Researcher: The target is a Sel1 repeat family protein from Gammaproteobacteria, possibly just one domain of it. The site is mostly helical, with hydrophobic patches among many arginines. The binder is a 93-residue minibinder.

Target: MIADSINNECSMIARFSFRAANRIIDIQNQRGRIYPSRFSLKMLQYSADHGHLSAMSQLGCLLYRSGVGRAVKRSGLEYIRMAAKAGDTEAQFQLGKAYFDGSLTHQDSKAATHWLALAADRGHAQAAEVLSECRREDEAGNSSPVALA

Starting binder: MTREEIRAILEEELDETVEEDGVEIDEETREKIIEMIMEHVEEAEEFDDEDWLEIQAENAAGVGFPPGMSDEEINARFDEMDAEWDADREANQ

The two are predicted to dock like this:
């Protein structure tokens, strides 16, 4: 029972932190701030560290897209992977796309298909679109898992 | 944003989250939660690149990219991560 109470409090705190972070980000954006403040980013990170999947996905995407240098961007992809494994549909799409593009991970059409299909099955429209492209490239014979082309 | 504005938002969002979950928390617990978050708040300030770079560095180090890695070390870590990810996916198929 103590473990259940602790888990419930952590889960509520993570959700609260995520909501608060995004509300603060929105208000600061309305006031002309282009990037999230340090406080907002720390709250988002706190939420992600406590298992909030949308927070993991959001933080991961921010690092992956806007991080400086490939090491930072790859660390963002690790957050995305953690969220994707836990079932976050947007993270599944982003991870699948990373494998499809071979961006900051090895190009792997089978891995891309796996993650994109999971997201598409849950209604992710862009994942379905990329999945169709992935399958079309497989039919063309240029999608070897360790392609030299 | 001021510290007071941030605290007000935290209180509102916490109260809404508690209400949505249908849970009751006492005032001591509520204050402890708010205070714990406020401990991570620095004074309201303009965003700067140093803050963003610090967050980036913390996250990268946490997944095996400490500062000062050579390109060769980064490549090796990428290969290690790729192998881990592949193995994990195969185990879950």
């Amino acid at each position: 029972m103590i473990a259940d109470s602790i888990n419930n409090e952590c889960s509520m705190i993570a959700r609260f932190s995520f909501r608060a972070a995004n509300r603060i980000i929105d208000i600061q954006n309305q006031r002309g701030r282009i990037y999230p403040s340090r406080f907002s980013l720390k709250m988002l990170q706190y939420s992600a560290d406590h298992g909030h999947l949308s927070a993991m996905s959001q933080l991961g995407c921010l690092l992956y897209r806007s991080g400086v240098g490939r090491a930072v961007k790859r660390s963002g992809l690790e957050y995305i992977r953690m969220a994707a494994k836990a079932g976050d549909t947007e993270a599944q799409f982003q991870l699948g796309k990373a494998y499809f593009d071979g961006s900051l991970t090895h190009q792997d059409s089978k891995a891309a298909t796996h993650w994109l299909a999971l997201a598409a099955d849950r209604g992710h429209a862009q994942a379905a679109e990329v999945l169709s492209e992935c399958r079309r490239e497989d039919e063309a014979g240029n999608s070897s898992p360790v392609a030299l082309a | 944003m001021t510290r007071e504005e941030i605290r007000a938002i935290l209180e509102e969002e916490l109260d809404e989250t508690v209400e949505e979950d249908g849970v009751e928390i006492d005032e001591e617990t509520r204050e402890k939660i708010i205070e714990m978050i406020m401990e991570h708040v620095e004074e309201a300030e303009e965003f700067d690149d140093e803050d963003w770079l610090e967050i980036q560095a913390e996250n990268a180090a946490g997944v095996g990219f400490p500062p000062g890695m050579s390109d060769e070390e980064i490549n090796a870590r990428f290969d290690e991560m790729d192998a881990e990810w592949d193995a994990d996916r195969e185990a879950n198929q």

Modeller: Every structure and outcome here is a prediction, with no binding measurement behind it. Mutations are always in the binder, and each trial is compared with the incumbent, the best design so far.

Researcher: The first trial combines Ile9Asn, His40Met and Asn59Met. Ile9 lies against the target's Arg23 and Ile24, His40 grazes its Phe39, and Asn59 meets its Gln45, Leu63 and Tyr79.

Modeller: This outperforms the start in silico and becomes the incumbent. Asn9 hydrogen-bonds to target Arg23, Met40 reaches target Phe39, Lys42 and Met43, and Met59 adds target Leu59. The methionines plausibly suit these greasy surroundings, though no mutation is isolated.

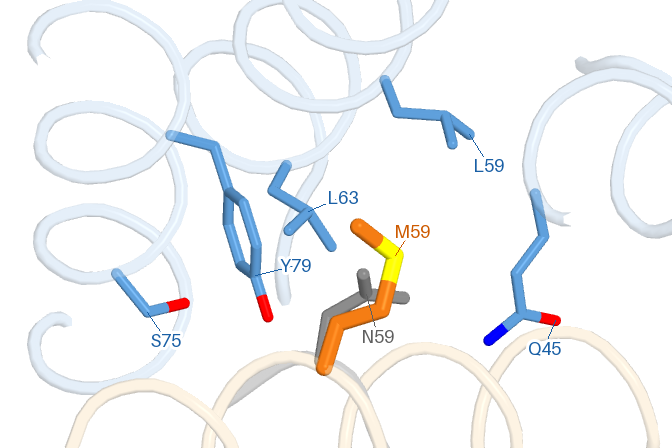
Asn59Met near target Leu59, Leu63 and Tyr79, with the old side chain gray, the new one orange and target residues blue. The close-ups each come from a single predicted structure, whose polar contacts are dashed; the text goes by what most predictions agree on, which may be fewer bonds.

Researcher: What about Ala60Leu with Phe78Val? Ala60 touches the target's Val72, while Phe78, in binder helix 4, rests on its Arg70, Arg74 and Leu104.

Modeller: The pair underperforms in silico. Leu60 adds target Ala71, but Val78 keeps only Arg70. Valine is probably too short to replace the ring.

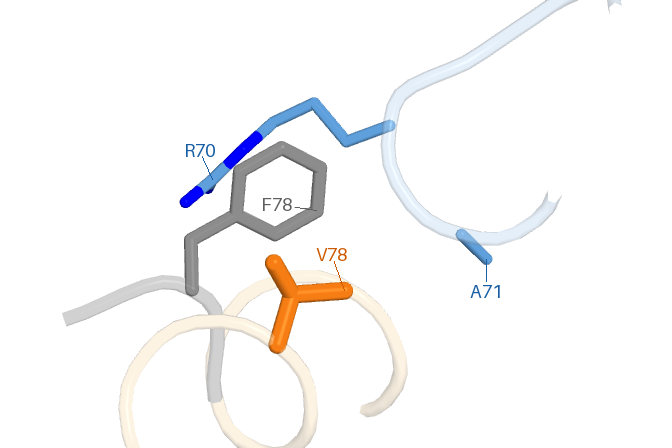
Phe78Val beside target Arg70 and Ala71, with the old binder laid onto the new pose.

Researcher: And Leu10Met? In the incumbent, this helix 1 leucine only brushes the target's Phe16 and Ala20.

Modeller: It is about level in silico, so leucine stays. Methionine sits more fully against both residues, without evident benefit.

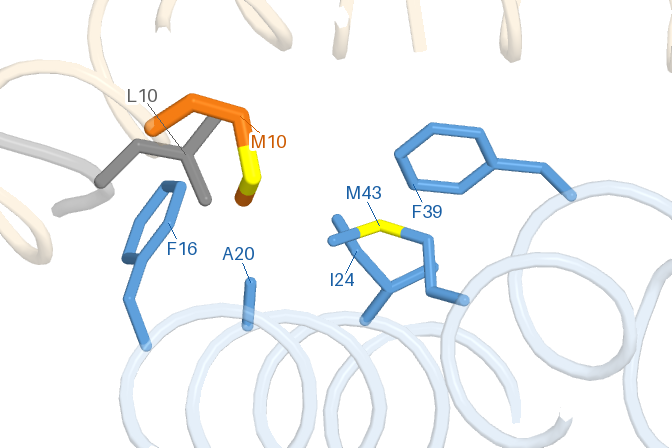
Leu10Met among target Phe16, Ala20 and Phe39.

Researcher: Next come Ile37Phe and Val63Phe. Ile37, in helix 2, contacts the target's Phe16, Phe39 and Met43; Val63, in helix 3, its Ser75, Glu78 and Tyr79.

Modeller: Together they outperform the incumbent in silico, and both carry forward. Phe37 gives up Phe39 but adds target Ile13, Ser17 and Tyr46, while Phe63 keeps valine's partners. The larger rings may fill these surfaces better, though their shares cannot be separated.

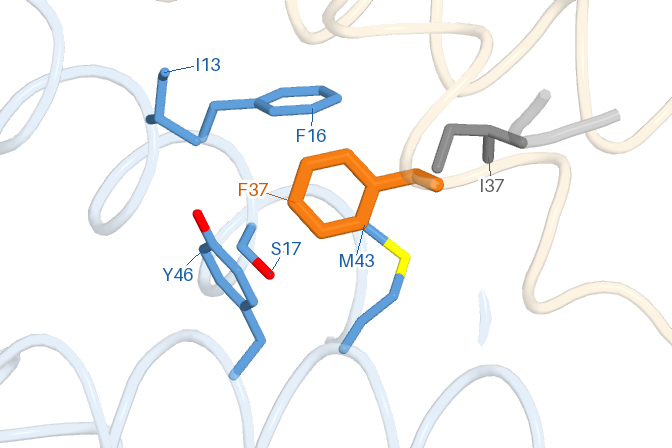
Ile37Phe amid target Ile13, Phe16, Met43 and Tyr46, with the old binder laid onto the new pose.

Researcher: How about Leu10Phe with Glu46Tyr? Leu10 now meets the target's Phe16, Phe39 and Met43, and Glu46, in a loop, has a backbone hydrogen bond with its Arg33.

Modeller: In silico, that underperforms. Phe10 trades Phe39 for target Ala20 and Ile24, and Tyr46 finds no lasting partner. Binder Thr17 also loses its hydrogen bond to target Arg19, so the ring may be nudging helix 1.

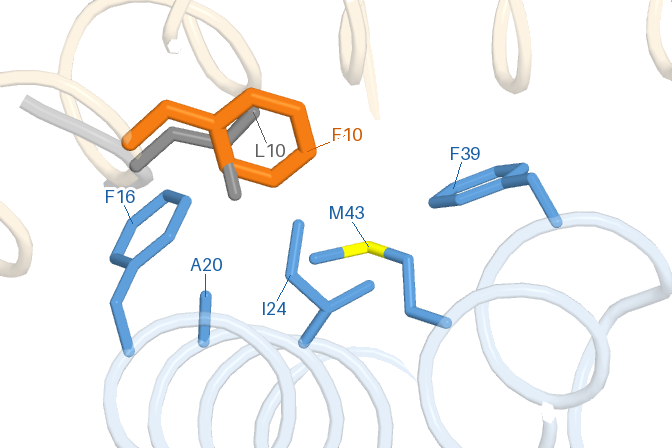
Leu10Phe near target Phe16, Ala20, Ile24 and Met43.

Researcher: What does Trp52Gly do? This loop tryptophan lies against the target's Tyr35, Leu41, Leu62 and Ser66.

Modeller: It outperforms the incumbent in silico and takes its place. Glycine hardly reaches Tyr35, but binder Gln56 now hydrogen-bonds to that tyrosine, and binder Ala60 gains target Ala71. Removing the bulk perhaps lets helix 3 settle.

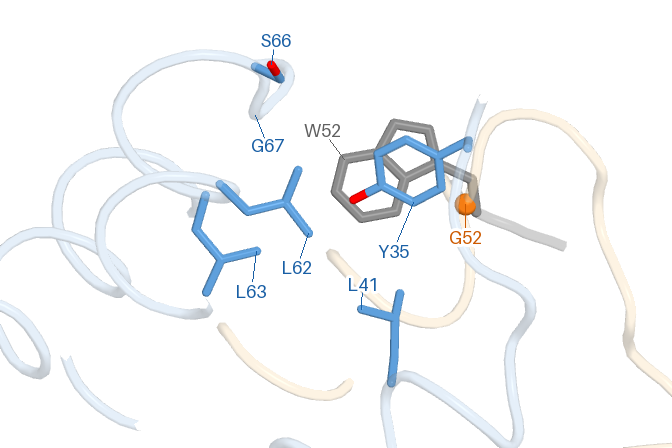
Trp52Gly near target Tyr35, Leu41, Leu62 and Ser66.

Researcher: And Leu10Arg with Glu16Asp? Leu10 touches the target's Phe16, and Glu16 forms a salt bridge with its Arg23.

Modeller: The variant underperforms heavily in silico. Its placement is too uncertain to read contacts from. A positive charge in a hydrophobic patch flanked by arginines is a plausible cause, but the shorter acid may contribute.

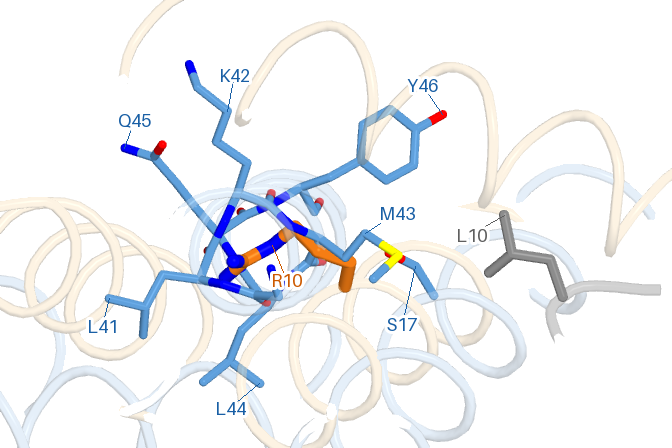
Leu10Arg, with the variant laid onto the earlier design's pose, alongside target Ser17 and Ser40 through Tyr46.

Researcher: What about Met81His? Met81, in helix 4, leans on the target's Arg74 and Glu78.

Modeller: Histidine underperforms in silico. It hydrogen-bonds to Glu78 but gives up methionine's packing, and binder Trp85 loses target Leu95 and Tyr99. A flexible nonpolar chain seems to support that neighbor better.

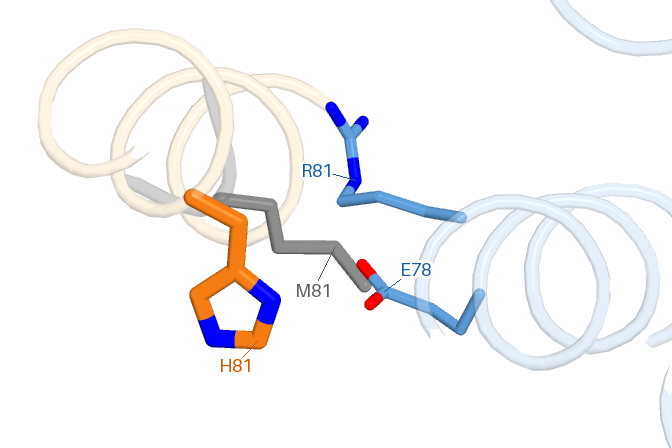
Met81His beside target Glu78 and Arg81, with the old binder laid onto the new pose.

Researcher: Now take Glu12Arg, Asp48Tyr and Phe78Tyr. Glu12 pairs with the target's Arg23, Asp48 has no steady partner, and Phe78 covers its Arg70, Arg74 and Leu104.

Modeller: These underperform by a wide margin in silico. Arg12 puts like charge beside Arg23, and binder Glu16 loses its bridge there too. Tyr48 stays unengaged, while Tyr78 hydrogen-bonds to the Arg70 backbone but loses Leu104. Repulsion is a likely contributor.

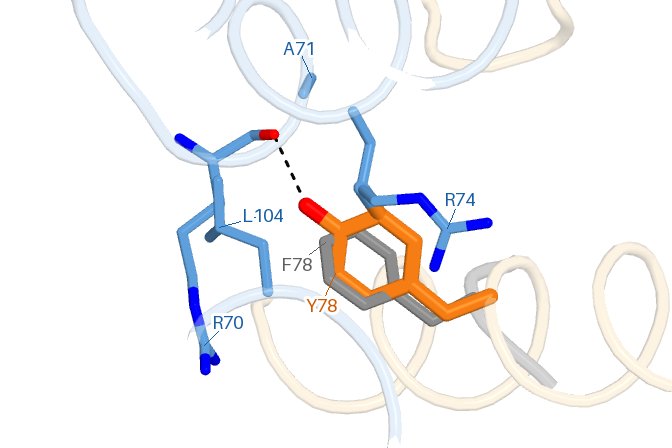
Phe78Tyr near target Arg70, Arg74 and Leu104.

Researcher: How do Glu12Asp, Asp21Leu and Met40Phe fare? Glu12 bridges to the target's Arg23, Asp21 bridges to its Arg15 and touches its Met12, and Met40 now rests on its Tyr46.

Modeller: The set underperforms in silico. Asp12 keeps its bridge and Phe40 adds target Phe39, Lys42 and Met43, but Leu21 can only pack against Met12 and Arg15. The lost charge pair may outweigh the added packing.

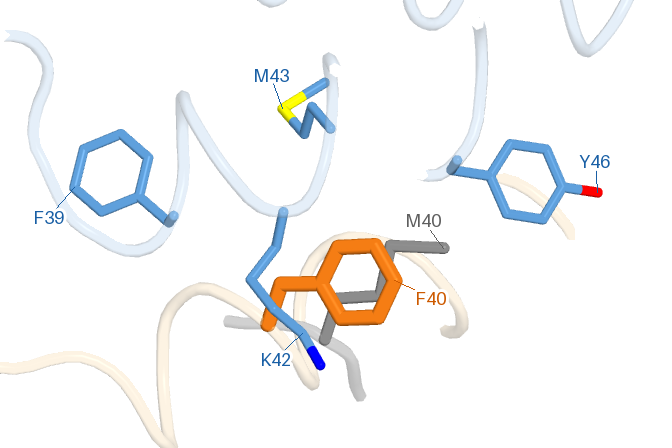
Met40Phe near target Phe39, Lys42, Met43 and Tyr46.

Researcher: And Leu14Ser? Leu14, in helix 1, contacts the target's Phe16.

Modeller: On its own, it sharply underperforms in silico. Serine still touches Phe16, but binder Val18 loses target Met12 and binder Phe37 loses target Ile13. Leucine probably braces the hydrophobic cluster between helices 1 and 2, which a small polar residue cannot.

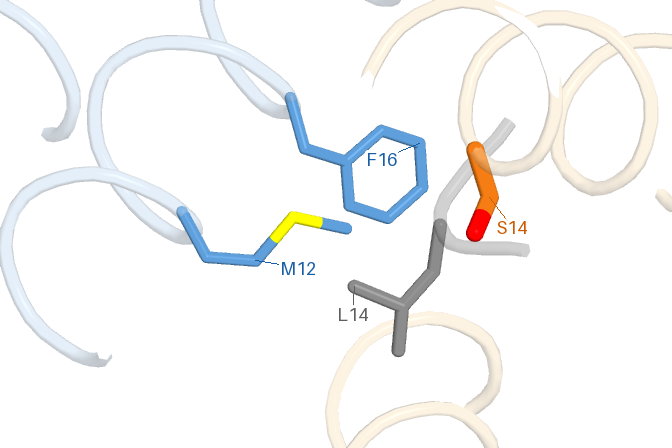
Leu14Ser beside target Met12 and Phe16.

Researcher: Consider Glu12Lys, Phe37Tyr and Ala60Leu. Glu12 pairs with the target's Arg23, Phe37 spans its Ile13, Phe16, Ser17, Met43 and Tyr46, and Ala60 touches its Ala71 and Val72.

Modeller: In silico, the combination underperforms badly. Lys12 faces Arg23 with like charge. Tyr37 hydrogen-bonds to Ser17 but loses Ile13 and Tyr46, and Leu60 loses Val72. Both repulsion and poorer packing could be responsible.

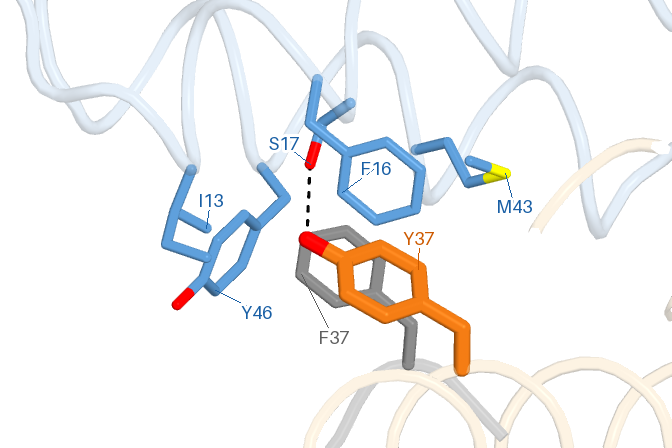
Phe37Tyr among target Ile13, Phe16, Ser17 and Tyr46.

Researcher: What of the loop mutations Asp48Glu, Asp51Glu and Phe65Gln? Asp48 is unpartnered, Asp51 skims the target's Tyr35, and Phe65 lies on its Ala71 and Arg74.

Modeller: They underperform in silico. Glu48 gains a salt bridge to target Arg33, but Glu51 holds nothing and Gln65 only grazes target Ala71 and Ser75. Losing the ring's packing is the likeliest cost.

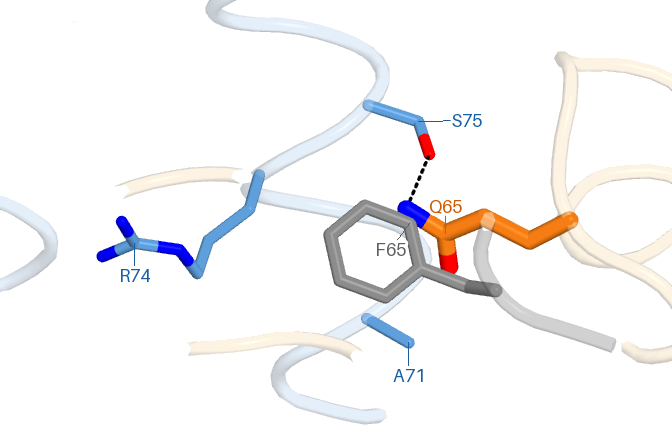
Phe65Gln near target Ala71, Arg74 and Ser75.

Researcher: And Glu12Ser, Phe37Tyr and Glu58Lys? Glu12 bridges to the target's Arg23, Phe37 fills the patch around its Phe16, and Glu58 bridges to its Arg38 and Lys42.

Modeller: This trial underperforms severely in silico. Neither Ser12 nor Lys58 keeps a stable contact, and Tyr37 again bonds to target Ser17 while losing Ile13. Removing two acids opposite positive residues probably hurts, though tyrosine may share the blame.

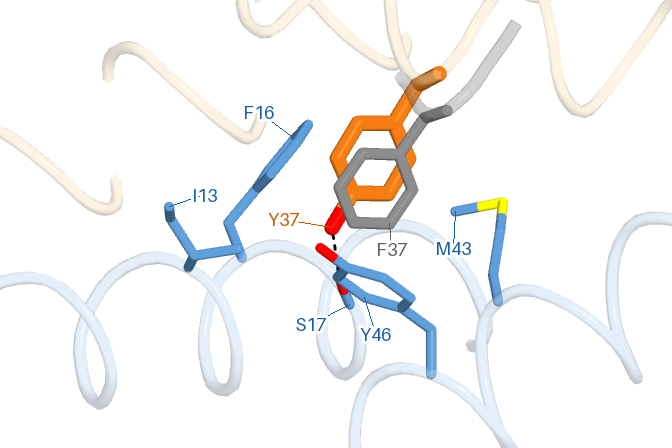
Phe37Tyr with target Phe16, Ser17, Met43 and Tyr46.

Researcher: What about Thr17Glu, Ile34Asp and Trp85Tyr? Thr17 touches the target's Met12, Arg15 and Phe16 and hydrogen-bonds to its Arg19. Ile34 brushes its Phe16, and Trp85 covers its Arg74, Leu77, Glu78, Arg81, Leu95 and Tyr99.

Modeller: The three underperform greatly in silico. Glu17 bridges to Arg15 and Arg19 but leaves Met12 and Phe16, Asp34 has no steady contact, and Tyr85 retains only Glu78 and Arg81. The new salt bridges apparently cannot repay so much lost hydrophobic contact.

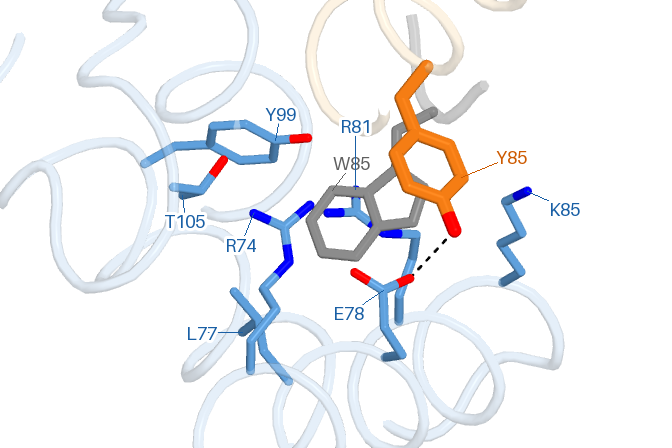
Trp85Tyr near target Leu77, Glu78, Arg81 and Tyr99.

Researcher: Which design is best overall?

Modeller: The one carrying Ile9Asn, Ile37Phe, His40Met, Trp52Gly, Asn59Met and Val63Phe. It far outperforms the start in silico, with a confidently predicted interface.

Final binder: MTREEIRANLEEELDETVEEDGVEIDEETREKIIEMFMEMVEEAEEFDDEDGLEIQAEMAAGFGFPPGMSDEEINARFDEMDAEWDADREANQ

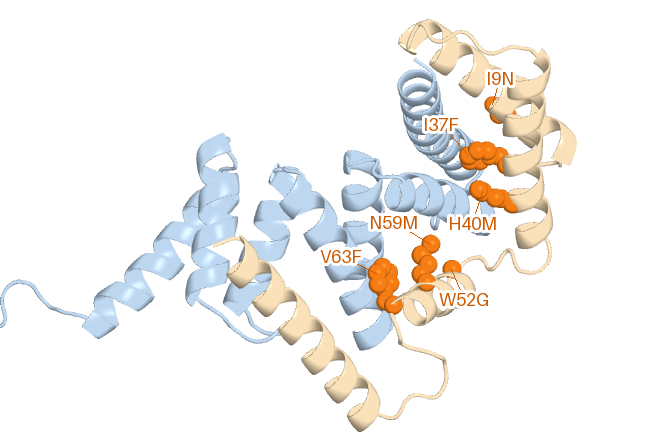
The final complex, with the target pale blue, the binder pale orange and side chains that differ from the start as orange spheres.

Researcher: So what does this target want from a binder?

Modeller: The predictions favor hydrophobic packing bordered by acids. Around the target's Phe16, that means binder Leu14, Phe37 and leucine or methionine at 10. Binder Met59 and Phe63 cover the region around target Leu63 and Tyr79, while binder Phe65, Phe78, Met81 and Trp85 surround target Arg74. Acids at binder positions 12, 16, 21 and 58 meet the target's Arg23, Arg15, Arg38 and Lys42, and glycine beats tryptophan at 52.

They disfavor positive charge opposite those arginines, and trading hydrophobic packing for an extra polar bond. The evidence is clearest at binder positions 14, 52 and 81, where single mutations change the outcome; most other preferences are inferred from combinations.